# Fitting a minibinder to a HIT family protein

An exposed β-strand edge poses a two-part chemical problem. Its backbone offers hydrogen bonds to almost any strand that lines up correctly, so recognition must also come from side chains. On this HIT family protein from a Chloroflexota bacterium, the edge lies between a partly hydrophobic helical surface and a scattering of charged and polar groups, and a binder has to accommodate both.

Target sequence: MTEIRCPFCNPAIVASTIAESTTMRALYNIAPMLPGHCLVIPRRHVRHLADLSSEEGAALWEMAAQVANAAMRLYGGTGFDLSLQEGAAAGQTVPHLHLHVIPRHEGDLTGRDWHSVLIDSVSRPPLTPEEMALQVTRLRRALAAR

Starting binder, 65 residues: GRASFRLRLRYDPEDSGMRPFSEQFAKVLEQALKVAKRYNFDLKFVAESDEDAEEILAAIKKLLR

A model of the two together, with the target as the first chain:
Amino acid sequence: MTEIRCPFCNPAIVASTIAESTTMRALYNIAPMLPGHCLVIPRRHVRHLADLSSEEGAALWEMAAQVANAAMRLYGGTGFDLSLQEGAAAGQTVPHLHLHVIPRHEGDLTGRDWHSVLIDSVSRPPLTPEEMALQVTRLRRALAAR
Amino acid sequence: GRASFRLRLRYDPEDSGMRPFSEQFAKVLEQALKVAKRYNFDLKFVAESDEDAEEILAAIKKLLR
């Protein structure tokens, strides 16, 4: 049920894919809260961190670090946030584990509340296919350069 | 300076596999610390509530034992 309707299990995500490994896939967010807002997800349809194997867990954090470095280089940042919500009441709108990776600099949210901005993705216009392709190309290149 | 790595976790206790949170978070924390050390990040945790802060502290205590 959930896998068939899961947007992260849809083959169309290849258009937003910036990196992948045997177990993990990194995406550029279609409705980013800040420039460089990426996601890291397991390729397997799982909902919770506890459902990951030890090898999957290590791969998740490794890919998140690689993505964070690339995003900080391209979009300008002195740090990054990693964020995860488990459960609908916590703000998980897609029941497929997805770790947010967001490069940060001082003042970038202008005092707005992080969680409120993060979960209000419906109020942000999605990237066009052309805008997505631009960001994906930049990030793929940065991640390949290592 | 080292790039700041801020980890934010929020979970719904009625719909989360992280029970007990402290044990599952300890596994997450161990991997995050290994990655932060490898990439020379300054790892920080952001507690969303007093309850989350207590769980994060409990997980840290388990890792230090």

All structures here are computed, and every verdict on binding is a prediction from those models rather than a measurement.

The starting binder paired its first strand with target residues Thr78 to Glu86. The following loop reached the target's Arg47 and His48, and the first helix lay across Leu49 and Trp61. At each step, a script made swaps in the parent, the best design up to then. Binder residues named below are numbered 41 or lower, and target residues 47 or higher.

## Step 1: Arg10 to Ser, Asp12 to Lys

This pair of swaps was predicted to impair binding. Strand residue Arg10 had touched the target's Ala90 and hydrogen-bonded to His115. Serine kept the strand pairing, but its short side chain met only Gln85. In the loop, Lys12 lost aspartate's backbone bond to Glu86, and further away the binder's Arg8 lost its salt bridge to Asp81. The starting design remained the parent.

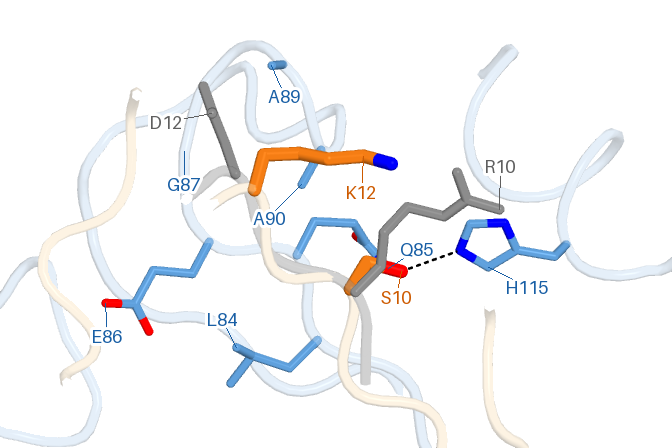
Arg10 to Ser and Asp12 to Lys near Glu86, Ala90 and His115, with old side chains gray, new ones orange and target residues blue. Throughout, dashed lines are the polar contacts of just the one model drawn; some don't hold up in repeat predictions, and the text doesn't count them.

## Step 2: Ala3 to Leu, Asp12 to Glu

The result was a poorer predicted binder. Ala3, just before the strand, had rested on the target's Met72, while Asp12 had met Glu86, Gly87 and Ala89. Neither longer replacement held a lasting contact, and the binder's Ser16 lost its hydrogen bond to Glu86. Glutamate preserved the charge at position 12, but not the fit.

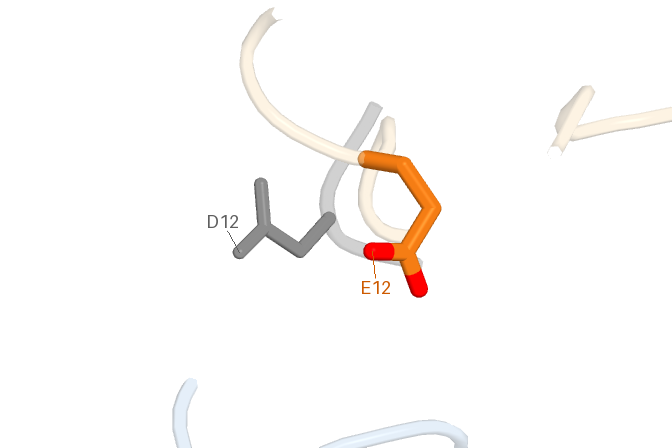
Asp12 to Glu, with the old binder laid onto the new pose and no target residue near enough to draw.

## Step 3: Leu7 to Gly, Tyr11 to His

These strand swaps were predicted to be strongly deleterious. The variant could not be placed reliably on the target, so only the old contacts offer clues. Tyr11 had merely grazed the surface, whereas Leu7 had nestled against Trp61 and Leu82. Glycine removes that hydrophobic side chain and tends to destabilize strands, either of which may have mattered.

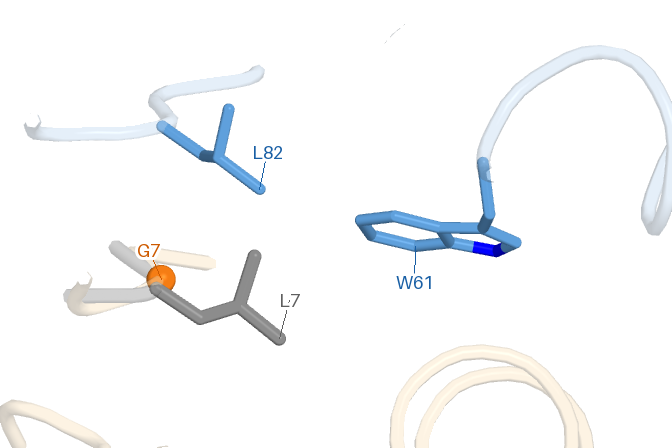
Leu7 to Gly beside the target's Trp61 and Leu82.

## Step 4: Ser4 to Arg, Leu7 to Asn

Predicted binding fell, and again the binder's position was uncertain. Ser4 had paired with the target's Thr78 and Phe80 through its backbone, which arginine could in principle also do. Asparagine is close to leucine in size, but its polar amide seems ill suited to the greasy surface of Trp61 and Leu82.

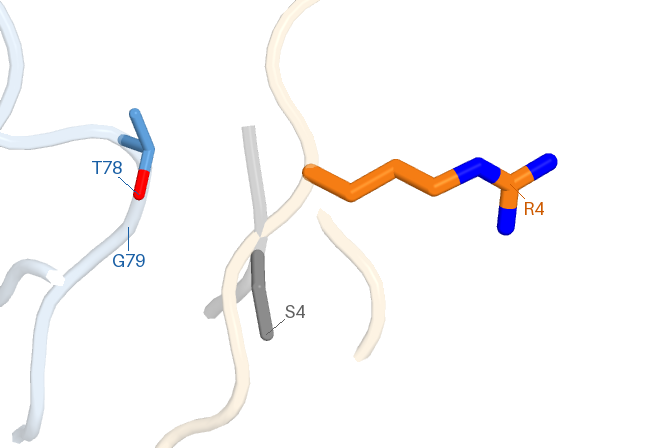
Ser4 to Arg beside the target's Thr78 and Gly79.

## Step 5: Arg10 to Met, Ala32 to Tyr

The combination was predicted to be deleterious. No dependable arrangement emerged to show why. Methionine lacks the guanidinium group that could have maintained Arg10's hydrogen bond to His115. On the helix, Ala32 had sat directly against the target's Trp61, where there may have been no room for a tyrosine ring.

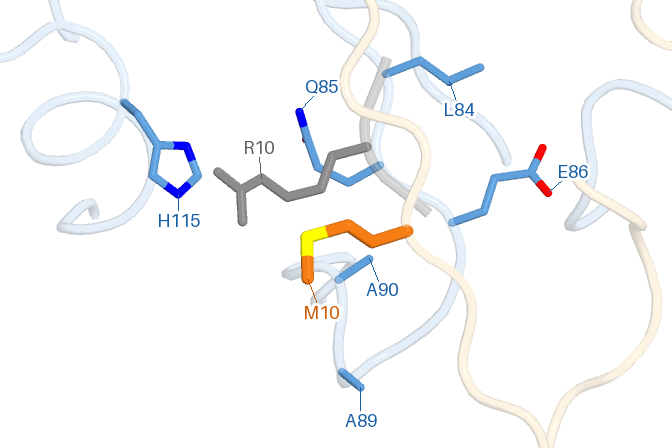
Arg10 to Met, with the target's Gln85, Ala90 and His115 nearby.

## Step 6: Arg8 to Met, Val35 to Leu

These swaps were predicted to impair binding severely, and the modelled complex was too uncertain to interpret. In the parent, strand residue Arg8 had lain along the target's Ser83 and Trp114 and formed a salt bridge with Asp81. Methionine offers length without the charge. Leucine may also have crowded Trp61, which the smaller Val35 had touched from the helix.

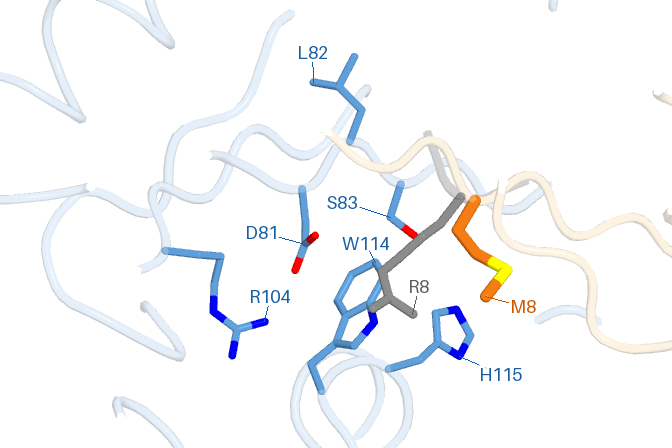
Arg8 to Met among the target's Asp81, Ser83, Arg104 and Trp114.

## Step 7: Tyr11 to Phe, Val28 to Ile

This variant was a far better predicted binder. Helix residue Val28 had touched the target's Leu49 and Trp61. Isoleucine, one carbon larger, kept both and reached Leu52 and Gly57, while its backbone accepted a hydrogen bond from Trp61. On the strand, Phe11 settled against Glu86, which tyrosine had only brushed. The binder's Asp15 also gained hydrogen bonds to His48 and the Gly87 backbone.

Fuller packing is a plausible explanation, though the credit cannot be divided between the swaps. Both were carried into the new parent.

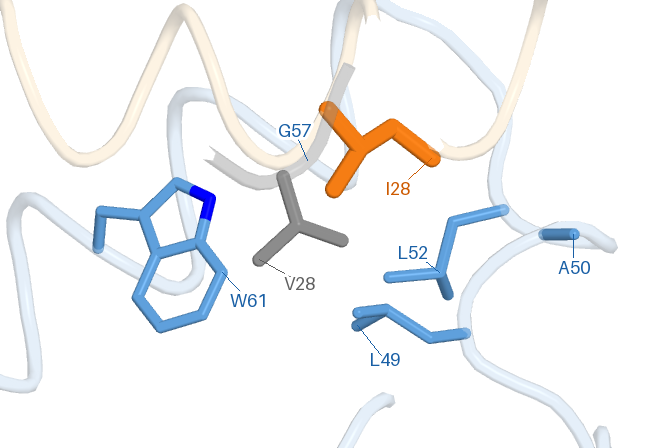
Val28 to Ile among the target's Leu49, Leu52, Gly57 and Trp61.

## Step 8: Phe11 to Ile, Arg19 to Pro

A steep drop in binding was predicted. Ile11 still touched the target's Glu86, but the loop lost several attachments. Arg19 had lain against His48 and Ala50 and formed a salt bridge with Asp51, none of which proline retained. Ser16 also released Glu86. Proline restricts the backbone and may have reshaped the loop, so the swaps were discarded without settling isoleucine's share of the cost.

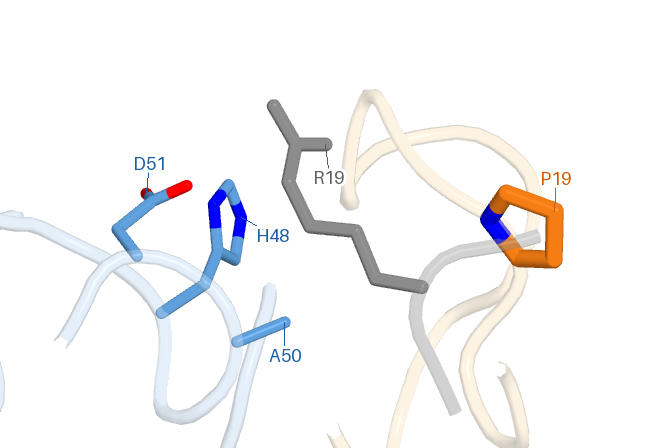
Arg19 to Pro near the target's His48, Ala50 and Asp51.

## Step 9: Arg10 to Tyr, Asp15 to Glu

Together these were predicted to impair binding. Tyr10 preserved the strand pairing and His115 contact, trading Ala90 for Gln85 and Trp114. In the loop, Glu15 still hydrogen-bonded to His48, but lost aspartate's salt bridge to Arg47 and its bond to the Gly87 backbone. The binder's Arg19 also parted from Asp51. An extra methylene may have put the carboxylate out of register with its partners.

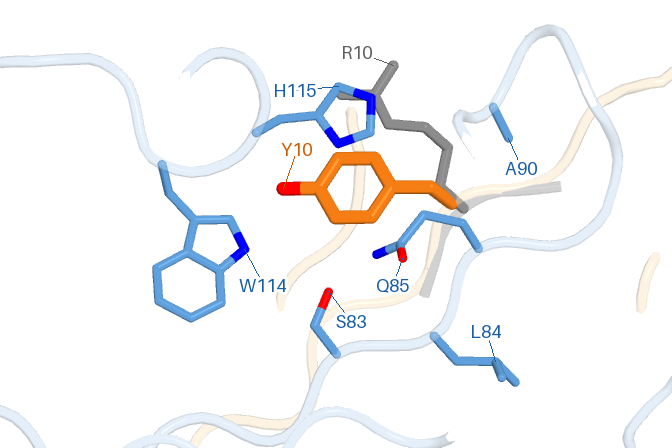
Arg10 to Tyr near the target's Gln85, Trp114 and His115.

## Step 10: Phe11 to Lys, Asp12 to Arg

The predicted effect was strongly deleterious. Although the target's Glu86 is acidic, neither new positive charge formed a salt bridge with it. Both residues only skimmed the surface where the strand gives way to the loop, giving up Phe11's packing and Asp12's backbone bond. Asp15 also lost its bonds to Arg47 and His48, suggesting that the disturbance spread along the loop.

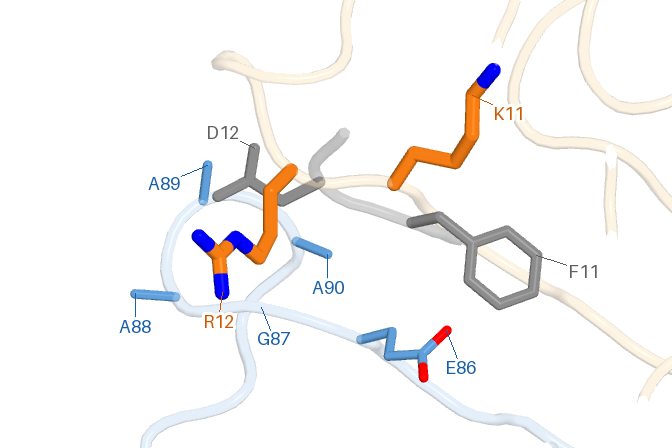
Phe11 to Lys and Asp12 to Arg beside the target's Glu86, Ala89 and Ala90.

## Step 11: Phe25 to Tyr, Gln31 to Thr

These helix swaps gave a poorer predicted binder. Tyr25 touched Leu49 and Ala50 just as phenylalanine had. Gln31 had hydrogen-bonded to the target backbone at Ser54 and Ala58, whereas the shorter threonine bonded to Trp61 and left Gly57. Losing the amide's reach may have been costly, as may the accompanying loss of the salt bridge between Arg19 and Asp51.

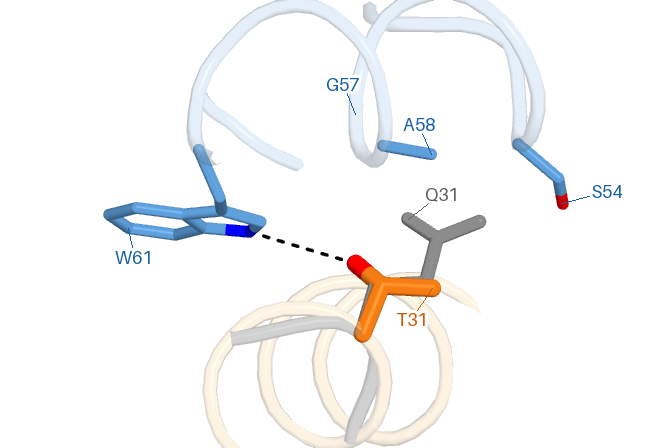
Gln31 to Thr near the target's Ser54, Gly57, Ala58 and Trp61.

## Step 12: Ser4 to Thr, Asp15 to Arg

Binding was predicted to suffer. Thr4 maintained serine's strand pairing with Thr78 and Phe80. Arg15, however, kept only a contact with Glu86, abandoning aspartate's network with Arg47, His48 and Gly87, and Ser16 lost its hydrogen bond to Glu86. Placing a positive charge beside the target's Arg47 seems the likelier culprit.

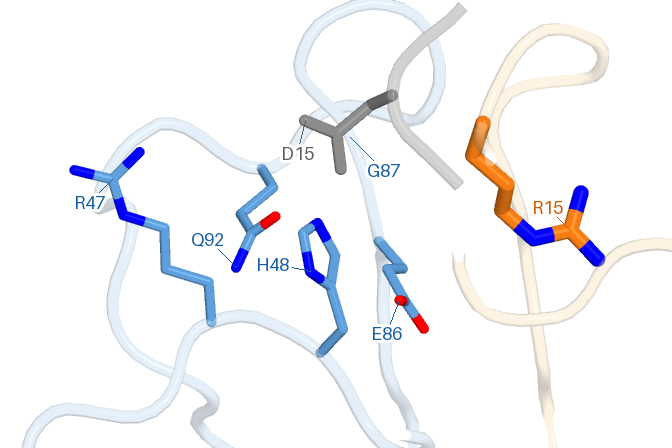
Asp15 to Arg near the target's Arg47, His48, Glu86 and Gly87.

## Step 13: Arg10 to Pro, Phe25 to Pro

The two prolines were predicted to be highly deleterious. Proline has no backbone NH to donate, which makes it awkward within both strands and helices. Pro10 lost the pairing with Leu84 and Glu86, touching Ala89 and Ala90 instead, while Pro25 kept Ala50 but lost Leu49. The binder slid along the target's edge, with Ser4 now bonding to Leu82 and no longer to Thr78.

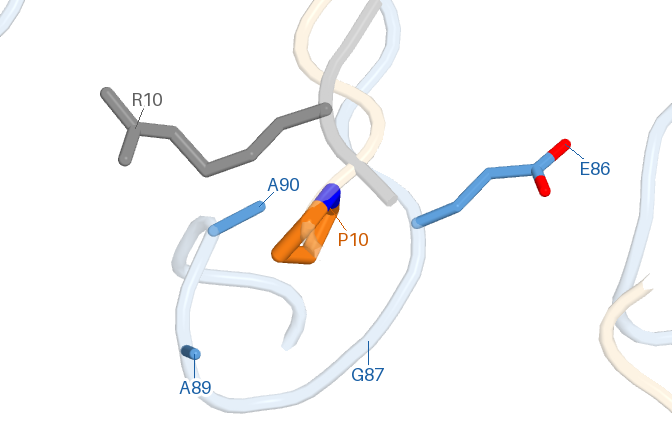
Arg10 to Pro near the target's Glu86, Ala89 and Ala90, with the old binder laid onto the new pose.

## Step 14: Phe5 to Leu, Gln31 to Phe

This variant was predicted to bind less well than the parent. Leu5 still met the target's Phe80 and Leu82 from the strand, though with a smaller side chain. Phe31 covered Gly57, Ala58 and Trp61, but could not replace glutamine's hydrogen bonds. Elsewhere, Leu9 lost contact with Leu84, and Asp15 loosened from His48. As with threonine, the missing amide at position 31 may have contributed.

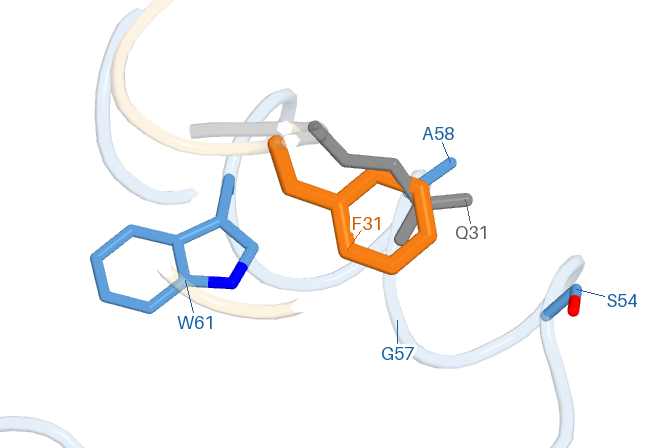
Gln31 to Phe against the target's Gly57, Ala58 and Trp61.

## Step 15: Arg6 to Asn, Ala32 to Lys

These swaps were predicted to impair binding greatly. With no trustworthy placement of the variant, the reasons remain conjecture. Asparagine could not reproduce the salt bridge from strand residue Arg6 to the target's Asp81. Lysine, like tyrosine before it, put a much larger side chain where Ala32 had fitted against Trp61.

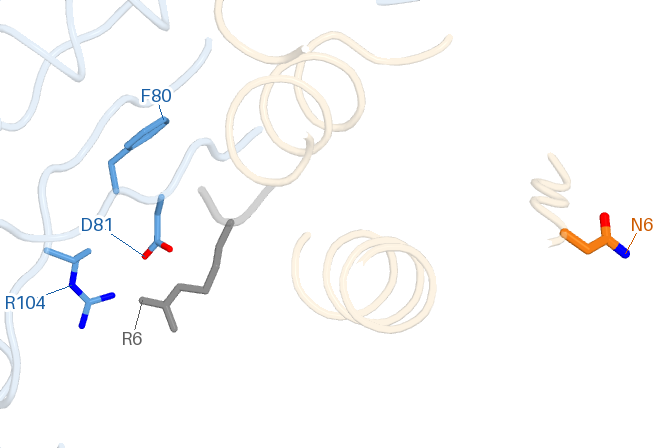
Arg6 to Asn near the target's Phe80, Asp81 and Arg104, with the variant laid onto the earlier design's pose.

## Step 16: Arg6 to Glu, Tyr39 to Val

The outcome was a much poorer predicted binder, whose position was also unresolved. Arg6 had been close to the like-charged Arg104 of the target, so an acid might look attractive there, but it would also face Asp81. On the helix, valine removed the hydroxyl through which Tyr39 had bonded to Glu62, along with the ring that had touched Glu62 and Ala65.

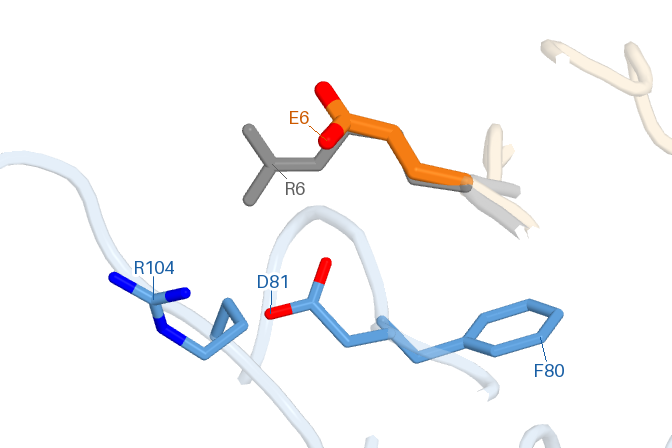
Arg6 to Glu near the target's Asp81 and Arg104.

## Step 17: Arg8 to Leu, Asp15 to Gly

This pairing was predicted to be sharply deleterious. Leu8 retained the strand's backbone bonds and packed against Ser83, Trp114 and His115, but the salt bridge to Asp81 was gone. Gly15 scarcely reached His48 and offered nothing to Arg47. Removing two charged anchors at once probably outweighed any benefit from leucine's packing.

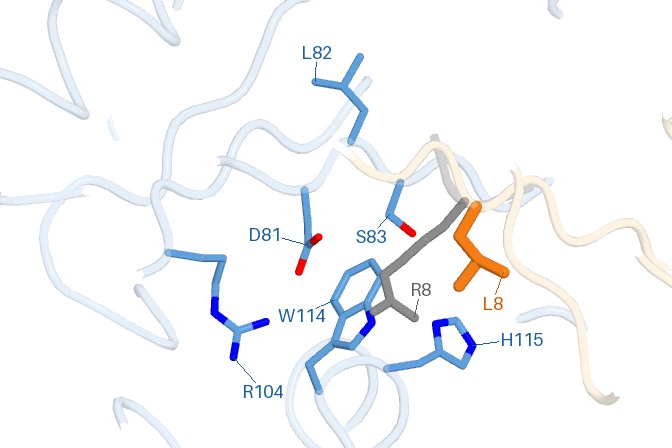
Arg8 to Leu among the target's Asp81, Ser83, Trp114 and His115.

## Step 18: Ala3 to Pro, Phe25 to Arg

These swaps were predicted to improve binding. Pro3, lying outside the paired strand, kept alanine's contact with Met72. On the helix, Arg25 gave up Ala50 but stayed against Leu49 and added a salt bridge to the target's Glu86. Arginine's hydrocarbon stem and charged tip plausibly suit this boundary between greasy and acidic surface, although neither swap was tested alone. The binder's Leu29 also gained contact with Leu49, while Asp15 lost part of its hold on His48. Both swaps were kept.

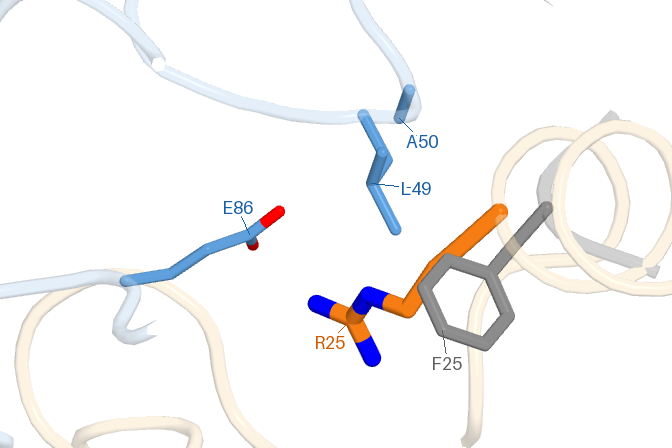
Phe25 to Arg near the target's Leu49, Ala50 and Glu86.

## The resulting design

The best design combined Ala3 to Pro, Tyr11 to Phe, Phe25 to Arg and Val28 to Ile. It was a far better predicted binder than the starting design, and its interface was modelled with confidence.

Final sequence: GRPSFRLRLRFDPEDSGMRPFSEQRAKILEQALKVAKRYNFDLKFVAESDEDAEEILAAIKKLLR

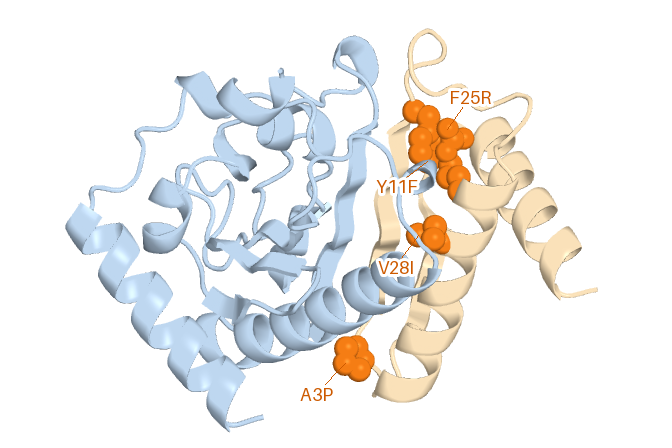
The whole final complex, with the target pale blue, the binder pale orange and side chains that differ from the start as orange spheres.

## What this target wants

Because swaps came in pairs, preferences at single positions are inferences. The predictions favor a binder strand that pairs without interruption along the target's edge from Thr78 to Glu86. Phe5, Leu7 and Leu9 supply hydrophobic side chains for Phe80, Leu82 and Leu84. Between them, Arg6 and Arg8 engage Asp81, while Arg10 reaches His115 and Phe11 rests on Glu86. In the loop, they favor short acids: Asp12 beside Gly87 and Ala89, and Asp15 facing Arg47 and His48.

On the binder's helix, the predictions favor closely fitted nonpolar residues around the target's Trp61, namely Ile28, a small Ala32 and Val35. Polar groups belong at the rim, with Arg25 toward Glu86, Gln31 toward the backbone of Ser54 and Ala58, and Arg38 and Tyr39 toward Glu62.

They argue against removing the strand's arginines, making position 7 polar or empty, enlarging position 32, and lengthening or reversing the charge of either loop aspartate. Proline was accommodated ahead of the strand, but designs carrying it within the strand, contact loop or helix were predicted to bind far less well.